User: The target is an SMI1/KNR4 family protein from Bacillales, possibly a single domain of it.

Target sequence: MIFEKISFYPGKITYEDFDIDINKPLDFEDDGLKEDMFKVQYPDNFILDIGWYSGVNKFNIYIIKDFDWDNPIKKTECDLVDLYSKTETYAVYIRDLLSN

Starting nanobody, numbered sequentially along the chain: EVQLQASGGGLVQPGGSLRLSCAASGITVSTLFMSWYRQAPGKQREVVATISSRGNTYYQDSVEGRFTISRDMAKNTVYLQMNSLKPEDTAVYFCNADSVNDADVDYWGQGTQVTVSS

Advisor: Every structure and effect on binding described here comes from computation, not experiment.

User: Is N101Y/A103D in the nanobody's CDR3 harmful or helpful to the complex?

Advisor: Very helpful, the predictions say, and this variant becomes the current lead. N101 has no steady contact, whereas Y101 lies against the target's hydrophobic I73 and L97. A103 merely rests on target K74, while D103 forms a salt bridge with it and touches K75. The binder's D98 also gains packing and a hydrogen bond with target Y93. Either swap could contribute.

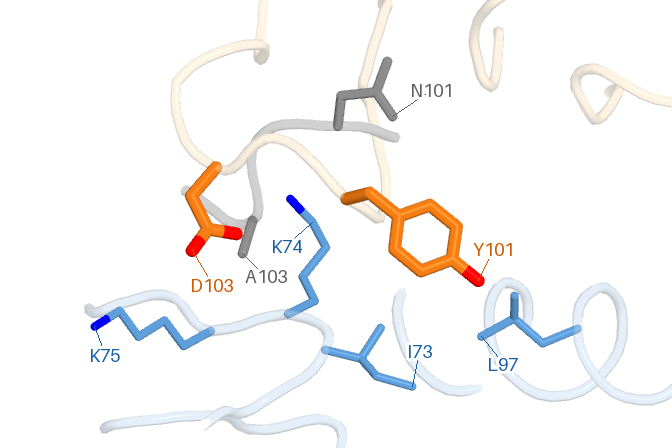
N101Y/A103D beside target I73, K74, K75 and L97, with old side chains gray, new ones orange and target residues blue. In every panel, a dashed line is a polar contact in that particular model; a bond that most other predictions lack is treated as absent in the text.

User: Does the Y58W/S99T variant bind more tightly than the current lead?

Advisor: No, predicted binding is far weaker. In CDR2, Y58 packs against the target's helical V92, R95 and D96 and hydrogen-bonds to D96. In CDR3, the backbone of S99 bonds to target K74. The variant has no reliable placement, so tryptophan's bulk is only a possible cause.

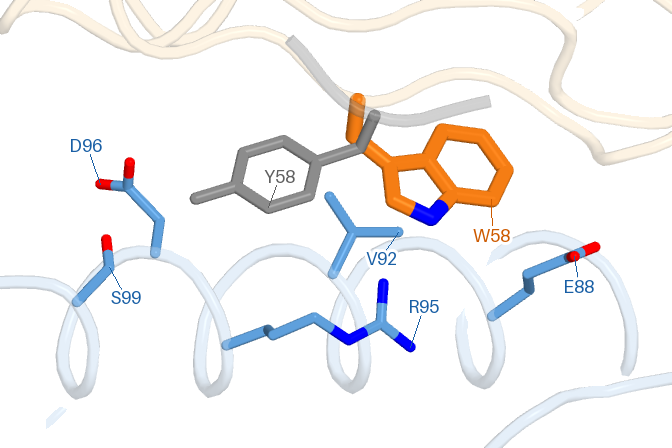
Y58W near target V92, R95 and D96.

User: After F33L/S52Y, does the binder attach better?

Advisor: No, it is expected to attach much less well, and its position is uncertain. F33 in CDR1 lies on target Y93 and D96, and S52 in CDR2 hydrogen-bonds to D96. Leucine gives up a flat ring, and tyrosine may crowd a spot that suits serine.

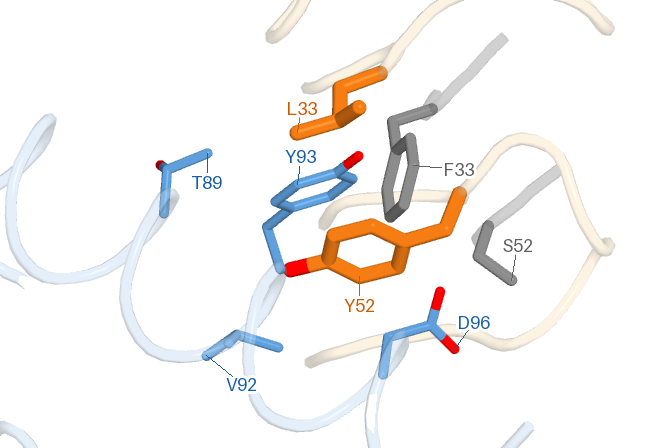
F33L/S52Y near target V92, Y93 and D96.

User: Is Y58M harmful or helpful?

Advisor: Very harmful in the model: this swap alone leaves no trustworthy complex. Methionine is hydrophobic but has neither ring nor hydroxyl, suggesting that tyrosine's packing on the target helix, its bond to D96, or both, are important.

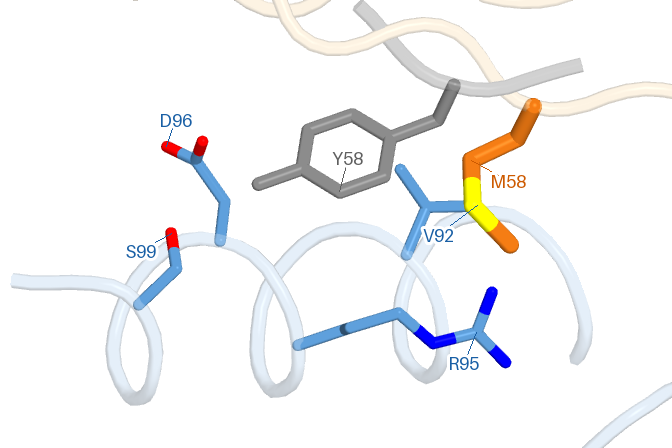
Y58M near target V92, R95 and D96.

User: Does Y58R/D103E bind more tightly?

Advisor: No, computed binding is far weaker, with no dependable pose. Arginine would replace the ring with a positive charge beside target R95, which may repel it. Glutamate keeps the charge that pairs with target K74, but its own effect cannot be separated.

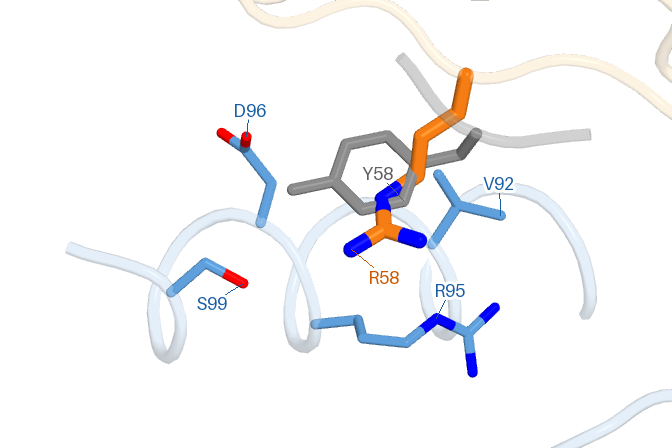
Y58R near target V92, R95 and D96.

User: Does Y101I/D102S make the binder attach better?

Advisor: No, the predicted attachment is much poorer. I101 only grazes target Y93, leaving the I73 and L97 contacts behind, and binder D98 loses its hold on Y93. Next door in CDR3, S102 makes a backbone hydrogen bond to target K74, which D102 only brushes, but that evidently does not compensate.

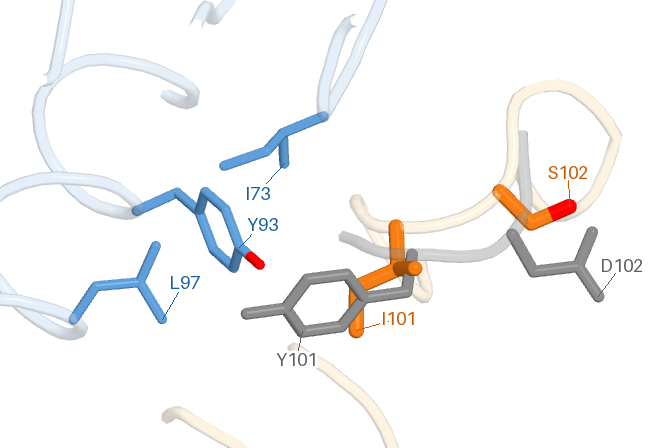
Y101I/D102S near target I73, Y93 and L97.

User: Does Y58H/S99Q harm or help the complex?

Advisor: It does great harm, as modelled, and the binder cannot be placed with confidence. Histidine's smaller ring may not reproduce tyrosine's contacts with target V92, R95 and D96. Binder S99 bonds to target K74 through its backbone, so any cost of glutamine would probably be indirect.

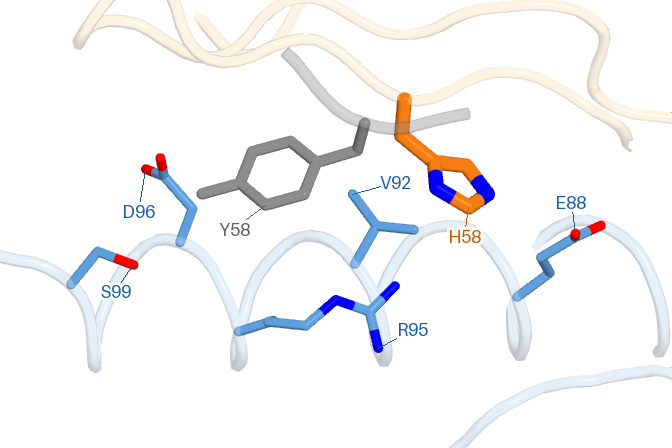
Y58H near target V92, R95 and D96.

User: Is binding tighter with F33L/R54N/D103A?

Advisor: No, it is predicted to be far weaker. The swaps remove the ring on target Y93, the CDR2 arginine that hydrogen-bonds to target S99 and the D96 backbone, and the charge paired with target K74. No convincing pose emerges to show which loss matters most.

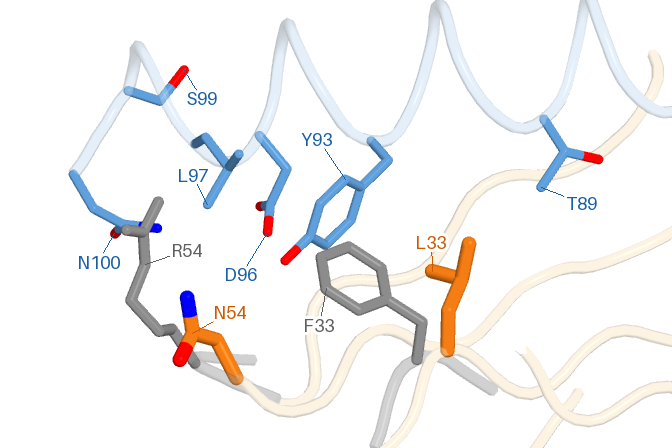
F33L/R54N near target Y93, D96 and S99.

User: With D103A alone, does the binder attach better?

Advisor: No, it is expected to attach less well. The salt bridge to target K74 and the packing on K75 give way to a faint touch on K74. This isolates a benefit of aspartate, probably because its charge suits these lysines.

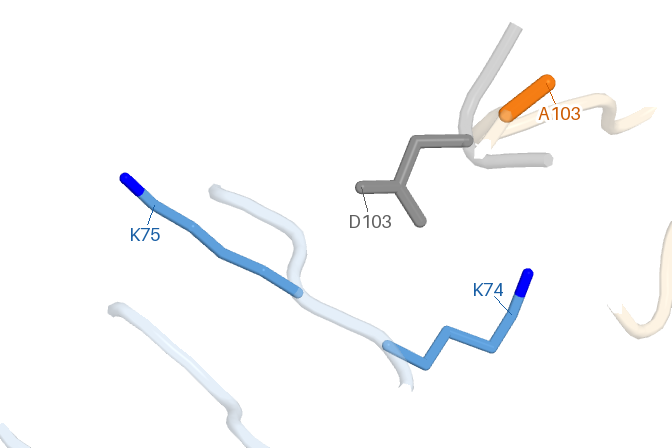
D103A beside target K74 and K75.

User: Is Y101L harmful or helpful?

Advisor: Very harmful, by prediction. Like isoleucine, leucine leaves target I73 and L97 and just skims Y93. Binder D98 again loses its Y93 contacts, and the backbone of framework V47 loses its bond to target E88. Hydrophobicity alone seems insufficient; tyrosine's reach may also steady the loop.

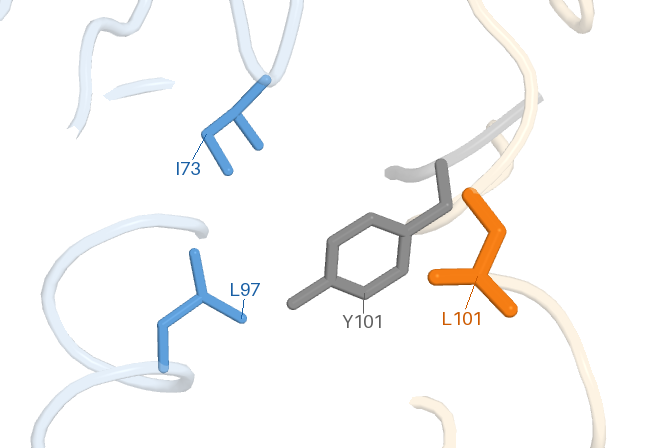
Y101L near target I73 and L97.

User: Does F33Y bind more tightly than the current lead?

Advisor: Yes, the model has it binding more tightly, and it takes over as the current lead. The ring still packs on target Y93 and D96, and the added hydroxyl hydrogen-bonds to D96. The gain likely comes from adding that bond while preserving the fit.

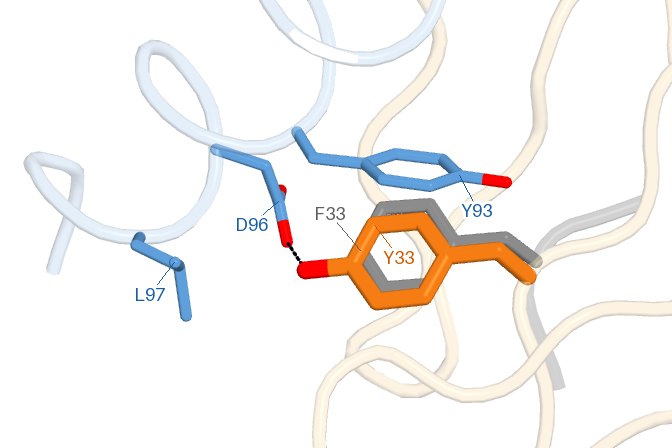
F33Y beside target Y93, D96 and L97.

User: After S52E/S99Q, is attachment better?

Advisor: No, computed attachment is much worse, and the arrangement is unresolved. Glutamate replaces a small hydrogen-bond partner of target D96 with a like charge, so repulsion is plausible. The swap at binder S99, whose backbone holds target K74, may also contribute.

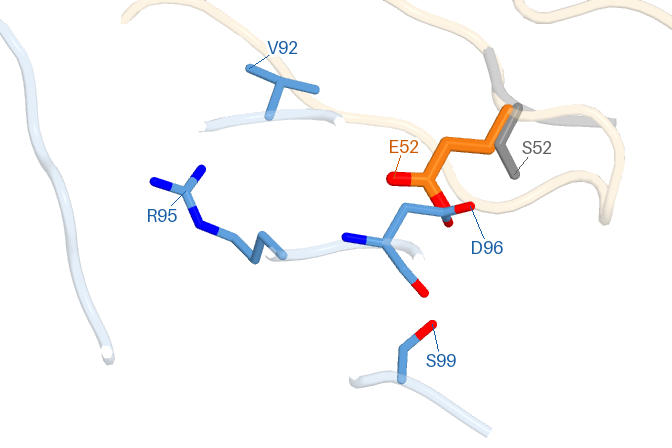
S52E laid onto the earlier design's pose, near target R95 and D96.

User: Is Y33N/Y58H/Y101I harmful or helpful?

Advisor: The predicted harm is large, with no credible docking. The binder gives up three tyrosines: two that pack on the target helix and bond to D96, and one covering target I73 and L97. Smaller replacements probably leave gaps, though the blame cannot be divided.

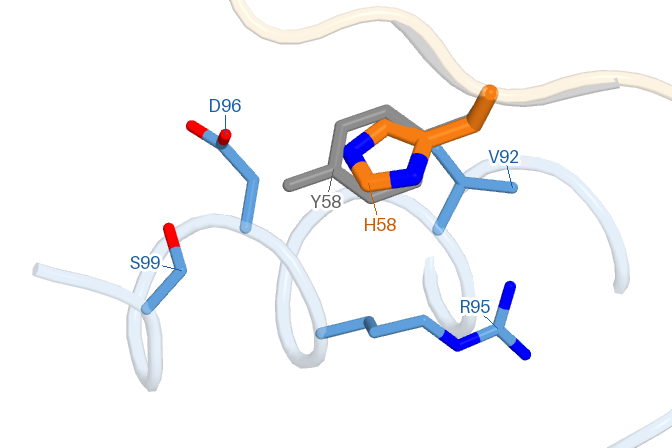
Y58H laid onto the earlier design's pose, near target V92, R95 and D96.

User: Does Y33K give tighter binding?

Advisor: No, modelled binding is far weaker, and no pose is secure. Lysine could in principle pair with target D96, but it lacks the ring that lies on target Y93. Since phenylalanine and tyrosine both fit here, aromatic packing appears to matter more than an opposite charge.

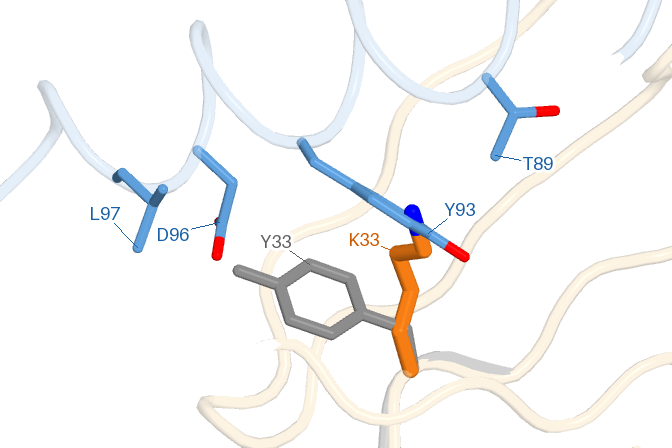
Y33K laid onto the earlier design's pose, near target Y93 and D96.

User: Does the binder attach better after R54K/V100I/D106E?

Advisor: Yes, it is predicted to attach better, making this the current lead. K54 keeps arginine's hydrogen bond to the backbone of target D96 and also bonds to that of target S99. In CDR3, V100 touches only target Y93, while the larger I100 reaches I73 and L97 too. E106 preserves the salt bridge to target K86, and framework Q60 gains a hydrogen bond to target E88. No single swap can take the credit.

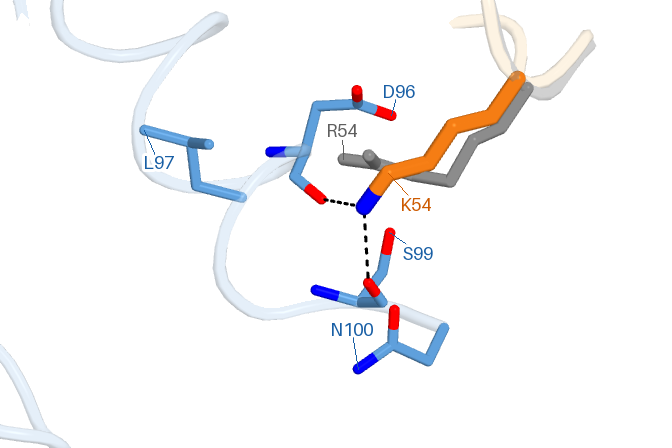
R54K beside target D96, L97, S99 and N100.

User: Is Y33K/Y58F/I100A harmful or helpful?

Advisor: Very harmful in the computation, which finds no clear binding position. K33 lacks the ring on target Y93, F58 lacks the hydroxyl for target D96, and A100 is probably too short to span target I73, Y93 and L97. Y33K is already damaging alone, so this says little about the other two.

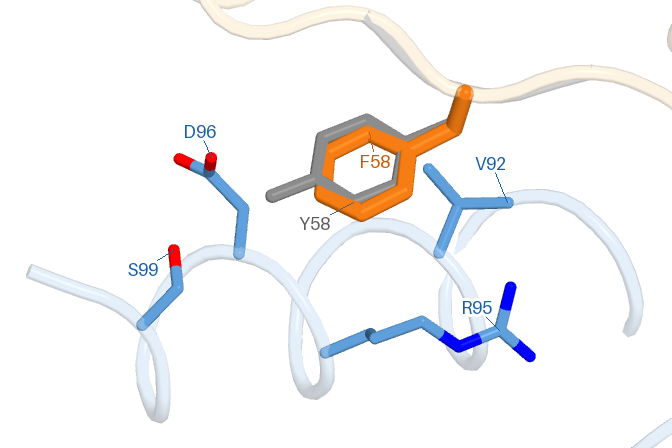
Y58F laid onto the earlier design's pose, near target V92, R95 and D96.

User: Does T50Q/Y58G bind more tightly?

Advisor: No, binding is expected to be far weaker, and the geometry is in doubt. T50 in CDR2 and Y58 both pack on target V92. Glutamine may be too long for that spot, while glycine removes the side chain that also contacts target R95 and D96.

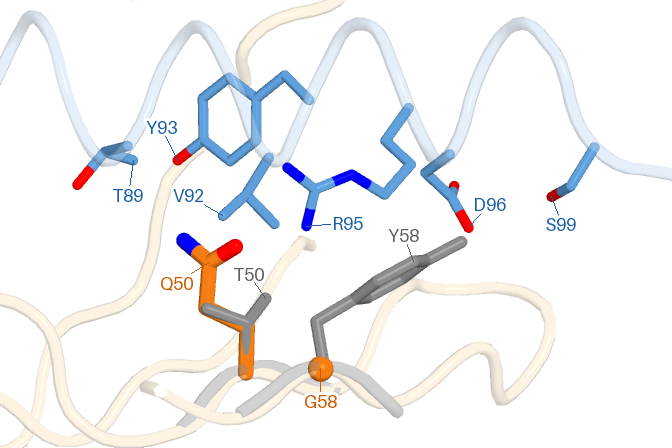
T50Q/Y58G laid onto the earlier design's pose, near target V92, R95 and D96.

User: Which design is best overall?

Advisor: The one carrying F33Y/R54K/V100I/N101Y/A103D/D106E, which has a confidently modelled interface and far better predicted binding than the start.

Its sequence: EVQLQASGGGLVQPGGSLRLSCAASGITVSTLYMSWYRQAPGKQREVVATISSKGNTYYQDSVEGRFTISRDMAKNTVYLQMNSLKPEDTAVYFCNADSIYDDDVEYWGQGTQVTVSS

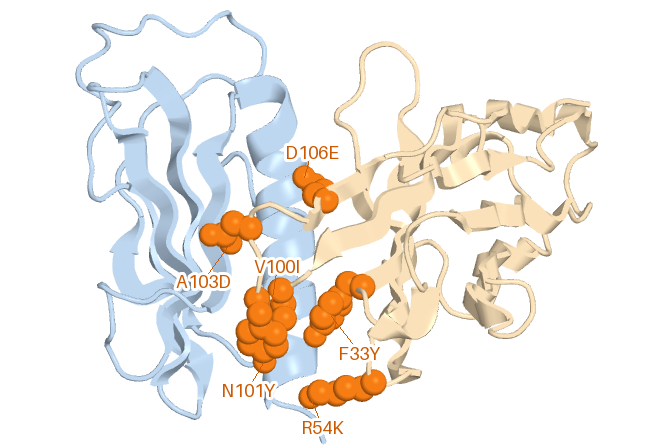
The whole final complex, with the target pale blue, the binder pale orange and side chains that differ from the start as orange spheres.

User: What does this target want from a binder?

Advisor: The predictions favor tyrosines at binder positions 33 and 58, packed along the target's V92 to D96 stretch and hydrogen-bonded to D96, with S52, K54 and N56 adding polar contacts there. They favor covering target I73, Y93 and L97 with isoleucine at 100 and tyrosine at 101, although in the final design Y101 packs only on I73.

Acidic CDR3 residues suit the target's lysines: D98 pairs with K74, E106 pairs with K86, and D103 ends up bonded to the K75 backbone. Framework Y37, Q44, V47 and Q60 extend the interface to target I22, Y84, S85, E88 and T89.

The clearest swaps to avoid are lysine at 33, methionine at 58, leucine at 101 and alanine at 103. Other replacements at 58, and larger residues at 50, 52 and 99, also fare badly in the predictions, but appear only in combinations.